User: A tyrosine on a helix of cytidine deaminase from Bacteroidota sits amid the site covered by my 63-residue minibinder.

The target is: MMEKEYSFTYQIFKNIDELNDEDKALLQRARANTSNAYVPYSSFQVSAIALMENGEIVNGTNQENASYPVGICAERVLLSTISSVQPNIAVKTIAISYHNLNGESSRPVAPCGMCRQALLEQENRFQQPIKIILSGMDGEVIIVQNARQLLPFNFSAEDML

The starting binder is: MTLEEKIRELIREAVYSDEVFAAFYEAHKEIMRLVKEEGPENPDLIIVEARQLGQEMYYRRYV

Predicted complex (target, then binder):
Amino acid sequence: MMEKEYSFTYQIFKNIDELNDEDKALLQRARANTSNAYVPYSSFQVSAIALMENGEIVNGTNQENASYPVGICAERVLLSTISSVQPNIAVKTIAISYHNLNGESSRPVAPCGMCRQALLEQENRFQQPIKIILSGMDGEVIIVQNARQLLPFNFSAEDML
Amino acid sequence: MTLEEKIRELIREAVYSDEVFAAFYEAHKEIMRLVKEEGPENPDLIIVEARQLGQEMYYRRYV
Repeated sequence: MMEKEYSFTYQIFKNIDELNDEDKALLQRARANTSNAYVPYSSFQVSAIALMENGEIVNGTNQENASYPVGICAERVLLSTISSVQPNIAVKTIAISYHNLNGESSRPVAPCGMCRQALLEQENRFQQPIKIILSGMDGEVIIVQNARQLLPFNFSAEDML
Repeated sequence: MTLEEKIRELIREAVYSDEVFAAFYEAHKEIMRLVKEEGPENPDLIIVEARQLGQEMYYRRYV
């Protein structure tokens, strides 16, 4: 038996005020946009905001459905919208925030597995890292420098070919 | 069975149903009833996790 180690670095900030101006502004937009989510069943609002390489902003919010497979997470709404309205522009940064209306919203929450795979596909499509900012409505901010770090043993189009 | 185990079983039954989307709608109603009845400490998080599990199991089975 052989054991190997896989590691990467990420940043943790005490709060939003420690971020540079661009990242702070994007996270502020993500926090404000949580109110647009459709979450009648969980009351757990999620927002994803993309800063495109051309400076444009695209957003998404989670859209719940009583039939669970029909629901769409904020990140997938965002990425689908990007592919429709700016299909040839790379994503520079994505900020993901949440507002739990009936609980705490202070700890960063990572994307689910499906959303991690979707983010990886977008990153691979343009061969450019997507910086990902994770935070609730307040408290700590996590920054991951690329989507691949969220899915270290991953499946990609290269594996299919 | 714990609340989480009951929820997982309901989702599994929905995924393998002949009418999967309608079955998920019925499973959702039962899950909401169980969460309300049992009064767990973090009900919203349990519901979020149930919805994520349902989407993942559907994707794994049909997509």

How do they meet?

Expert: That tyrosine, target Y68, touches F24, H28 and I31 of binder helix 2 and R51 of helix 3. Around it, the binder rests on target residues including Y41, F44, P69 and M114. All structures and binding changes here are computational predictions, not experimental observations. Each trial is compared with the parent sequence, the best design up to that point.

User: What does E to Y at position 56 do?

Expert: Predicted binding is unchanged, so the parent sequence stays. On helix 3, E56 lies against target M114, whereas tyrosine finds no lasting partner. That contact seems to contribute little.

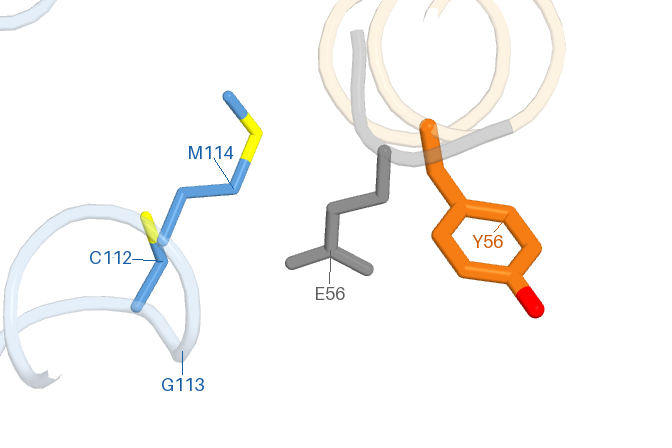
E to Y at position 56 near target G113 and M114, with the old side chain gray, the new one orange and target residues blue. The close-ups each come from a single predicted structure, whose polar contacts are dashed; some don't hold up in repeat predictions, and the text doesn't count them.

User: And I to W at position 31 with Q to F at position 52?

Expert: This variant is predicted to bind far worse and is dropped. In the parent, I31 touches target Y68, and Q52 on helix 3 touches target C112. The variant cannot be placed reliably on the target. Its larger rings may crowd the interface, but either mutation could be responsible.

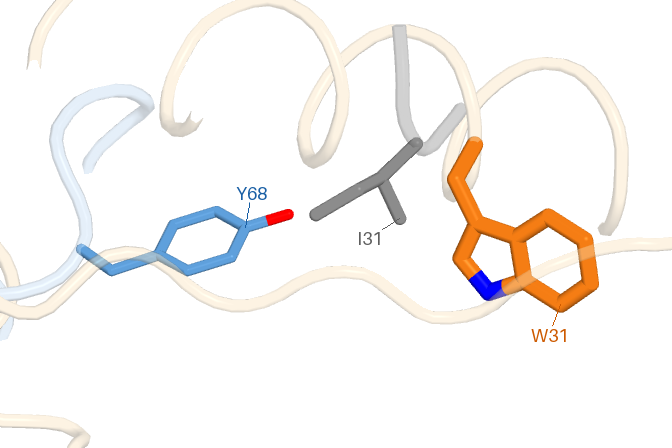
I to W at position 31, overlaid on the parent pose beside target Y68.

User: What about G to Y at position 54?

Expert: It is expected to be a much weaker binder, so glycine stays. G54 on helix 3 just grazes target Y68, and no dependable complex emerges with tyrosine. Having no side chain, glycine probably leaves room for the target's ring.

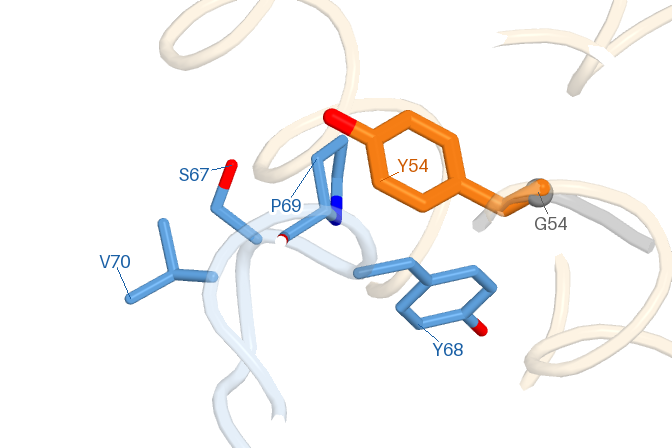
G to Y at position 54, overlaid on the parent pose near target Y68 and P69.

User: How about E to K at position 56 with Y to R at position 58?

Expert: Predicted binding is sharply reduced, and neither is kept. These helix 3 positions originally meet target M114 and P69, respectively; their new contacts are uncertain. Aromatic rings sit well against proline, so losing Y58 is a plausible cause, though the added positive charge could also matter.

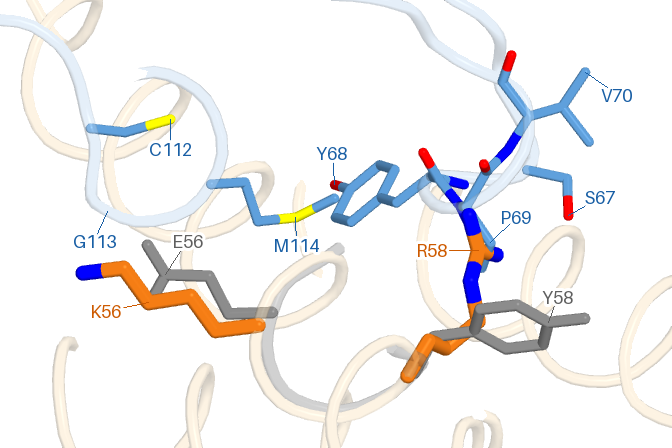
E to K at position 56 and Y to R at position 58, overlaid on the parent pose near target P69 and M114.

User: What happens with A to Y at position 50?

Expert: The mutation is expected to reduce affinity greatly and is discarded. A50 on helix 3 only brushes target Y68, and the variant has no trustworthy bound arrangement. There is probably too little space for a ring.

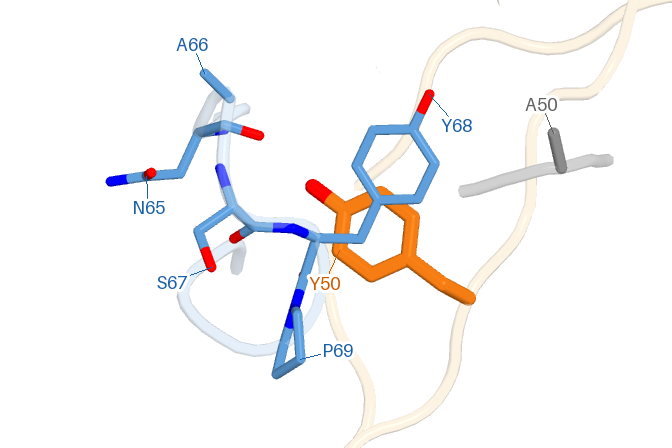
A to Y at position 50, overlaid on the parent pose near target A66 and Y68.

User: And I to N at position 47 with R to E at position 51?

Expert: The pair is predicted to bind far worse, so the parent stands. On helix 3, I47 rests against target Y41 and S42, while R51 forms a salt bridge with target E64 and a hydrogen bond to the N65 backbone. The variant's placement is unclear. Lost hydrophobic contact, repulsion from E64, or both could explain the result.

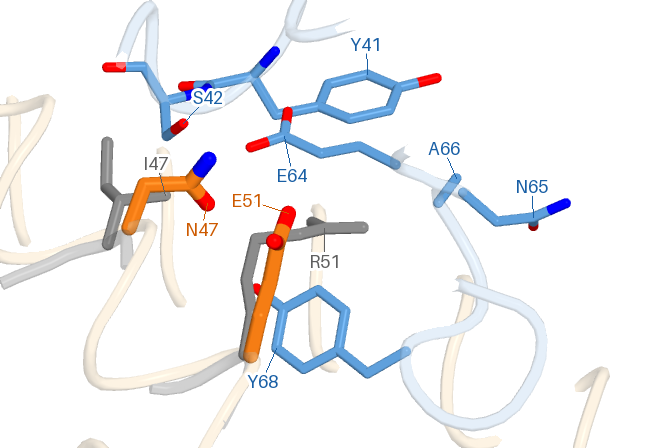
I to N at position 47 and R to E at position 51, overlaid on the parent pose near target Y41 and E64.

User: What does D to G at position 44 do?

Expert: Predicted binding is improved, and G44 enters the parent sequence. D44 on helix 3 touches target S42 and hydrogen-bonds to target N102; glycine merely skims S42. Binder loop residue N42 now settles against N102 and bonds to its backbone, so removing the aspartate may let the loop fit better.

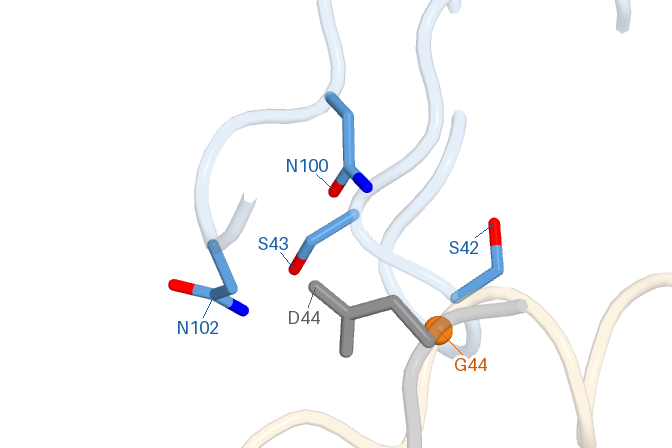
D to G at position 44 beside target S42 and N102.

User: What about R to T at position 51?

Expert: Predicted binding is about the same, and arginine stays. Threonine keeps the contact with target Y68 but loses those with E64 and the N65 backbone. Arginine's length and charge appear dispensable.

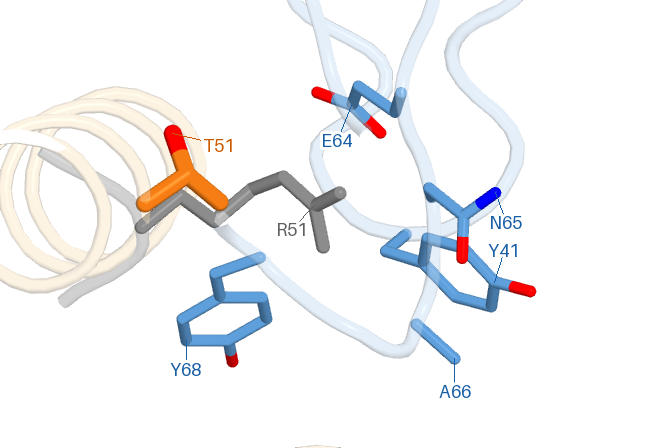
R to T at position 51 with target E64, N65 and Y68.

User: And N to V at position 42?

Expert: No real change in affinity is expected, so it is not adopted. Valine still touches target N102 but loses the backbone hydrogen bond, suggesting that this bond alone does not explain the gain from G44.

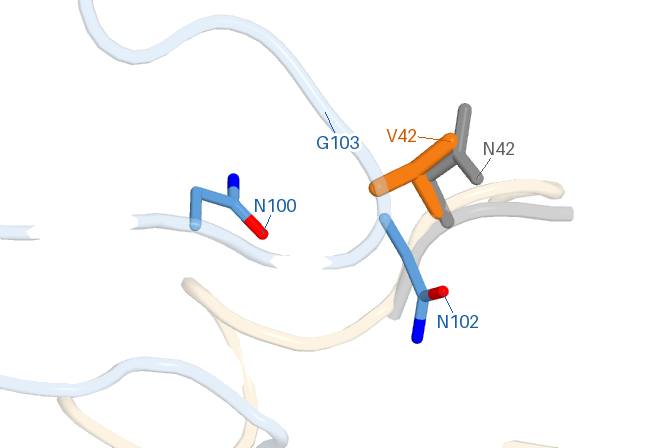
N to V at position 42 near target N100 and N102.

User: How does N to D at position 42 fare with Y to L at position 59?

Expert: The variant is predicted to bind about equally well, and the parent stays. D42 trades target N102 for a hydrogen bond to N100 and contact with G103. On helix 3, L59 still touches target M114, now joined by binder Q55, but lacks tyrosine's hydrogen bond to target R76. The effects may be small or may cancel.

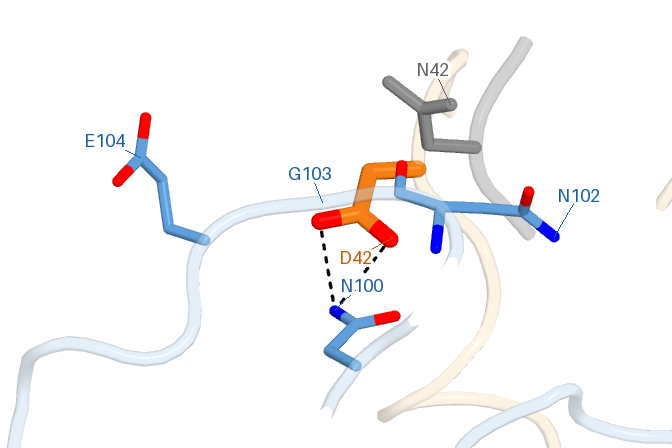
N to D at position 42 near target N100, N102 and G103.

User: What happens with Y to K at position 25?

Expert: It is expected to be a stronger binder, and K25 is carried forward. Tyrosine on helix 2 touches target A66, while lysine reaches S67 as well. Binder N42 also switches from target N102 to a hydrogen bond with N100. A nonaromatic chain may follow the target's A66 and S67 loop more closely than a rigid ring.

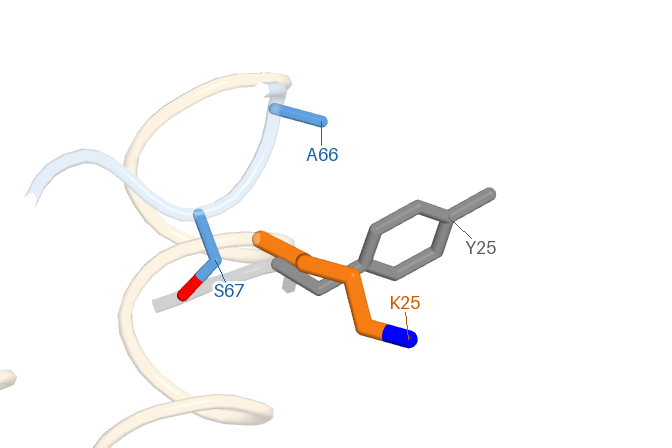
Y to K at position 25 beside target A66 and S67.

User: And K to I at position 25?

Expert: Predicted binding is essentially unchanged, so lysine remains. Isoleucine also covers target A66 and S67, which points to fit rather than positive charge as the useful feature.

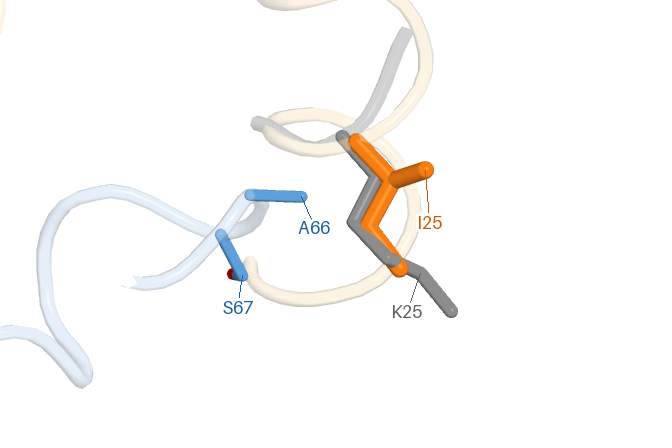
K to I at position 25 beside target A66 and S67.

User: What about N to D at position 42 with R to Q at position 51?

Expert: Together they are expected to enhance affinity, and both join the parent sequence. D42 retains the hydrogen bond to target N100. Q51 stays against target E64 and Y68, with its hydrogen bond going to E64 instead of the N65 backbone. Each pairing of amide and carboxylate is chemically reasonable, but this trial cannot assign the credit.

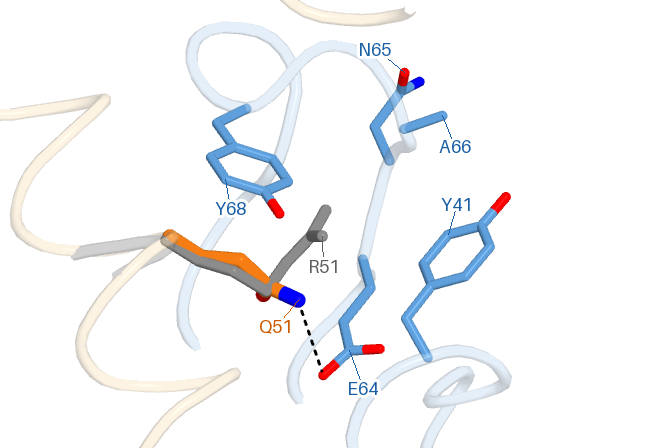
R to Q at position 51 with target E64, N65 and Y68.

User: What does V to L at position 48 do?

Expert: Predicted binding holds level, and valine stays. Either side chain on helix 3 leans against target F44, so the extra carbon apparently adds little.

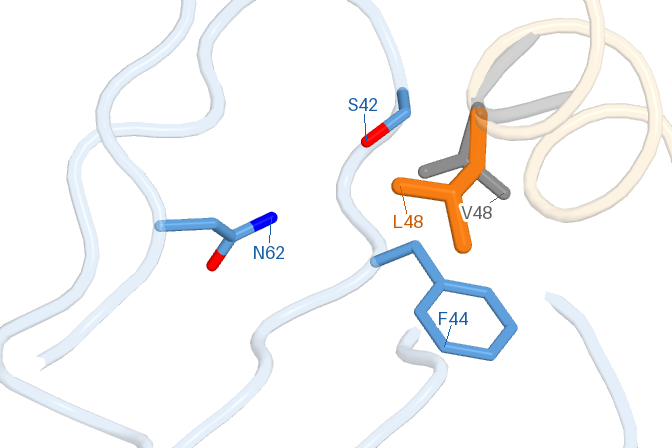
V to L at position 48 near target S42 and F44.

User: And F to Y at position 24?

Expert: This variant is predicted to bind worse and is set aside. Both rings touch target S67, Y68 and P69, so the contacts do not explain the loss. Burying the added hydroxyl may carry a cost.

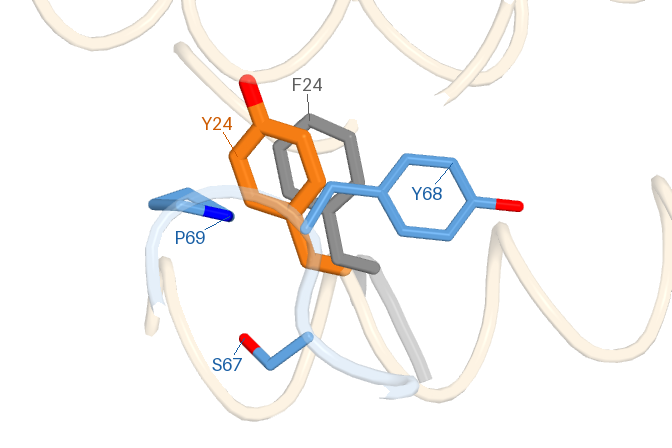
F to Y at position 24 with target S67, Y68 and P69.

User: How about F to L at position 24 with V to A at position 48?

Expert: It is expected to be a far weaker binder, and neither mutation is kept. L24 holds target P69 but loses S67 and Y68, while A48 still touches target F44. Binder I11 now meets Y68, and Q51 shifts its hydrogen bond from target E64 to the N65 backbone. Losing the ring's broad coverage is a likely cause, though alanine may contribute.

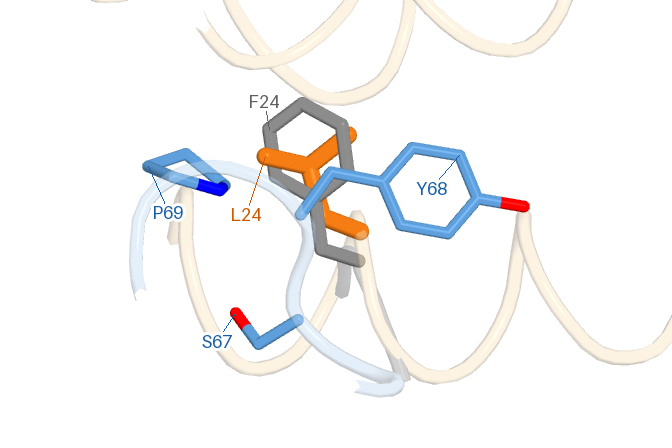
F to L at position 24 with target S67, Y68 and P69.

User: What happens with G to D at position 54?

Expert: Predicted binding is greatly reduced, so glycine remains. The variant has no reliable placement. As with tyrosine here, a side chain probably crowds target Y68, and burying a charge could add to the penalty.

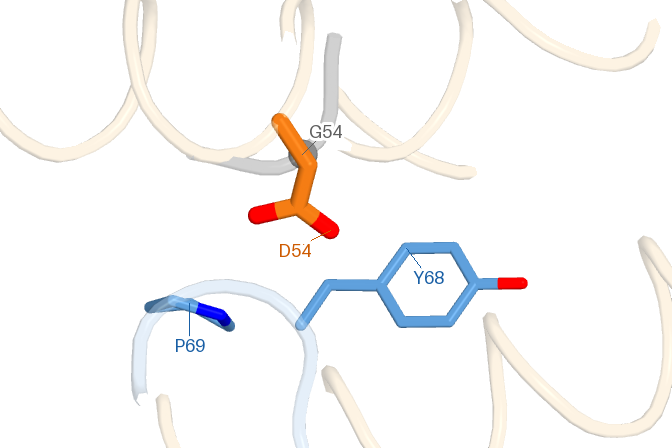
G to D at position 54, overlaid on the parent pose near target Y68 and P69.

User: Which design is best overall?

Expert: The best sequence is: MTLEEKIRELIREAVYSDEVFAAFKEAHKEIMRLVKEEGPEDPGLIIVEAQQLGQEMYYRRYV

It carries Y to K at position 25, N to D at position 42, D to G at position 44 and R to Q at position 51. It is predicted to bind far better than the start, with a confidently modelled interface.

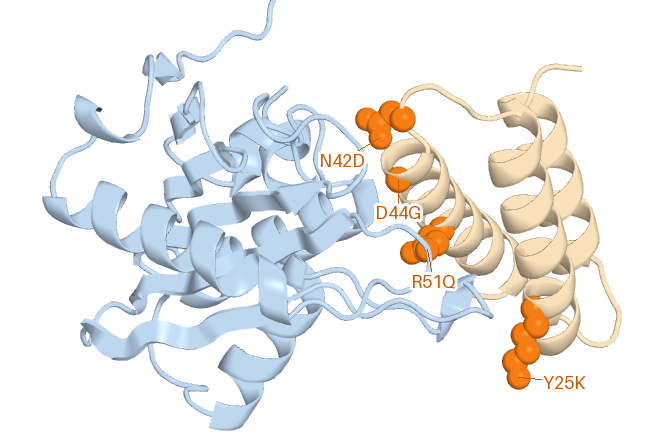
The final complex, with the target pale blue, the binder pale orange and side chains that differ from the start as orange spheres.

User: What does this target want from a binder?

Expert: The predictions favor a close enclosure of target Y68 and P69. Binder F24, H28, I31 and Y58 line it, F21 and Q55 add hydrogen bonds, and M32 and I47 cover target Y41. Of these binder positions, only 24 is varied alone, and it prefers phenylalanine to tyrosine. Small residues appear necessary beside Y68: alanine at 50 and glycine at 54.

Farther out, they favor lysine or isoleucine at 25, glycine at 44, valine or leucine at 48, and D42 together with Q51, facing target N100 and E64.

They argue against bulk at 50, and bulk or charge at 54. Judged only as pairs, large aromatics at 31 and 52, positive charges at 56 and 58, asparagine at 47 with glutamate at 51, and smaller side chains at 24 and 48 are also best avoided.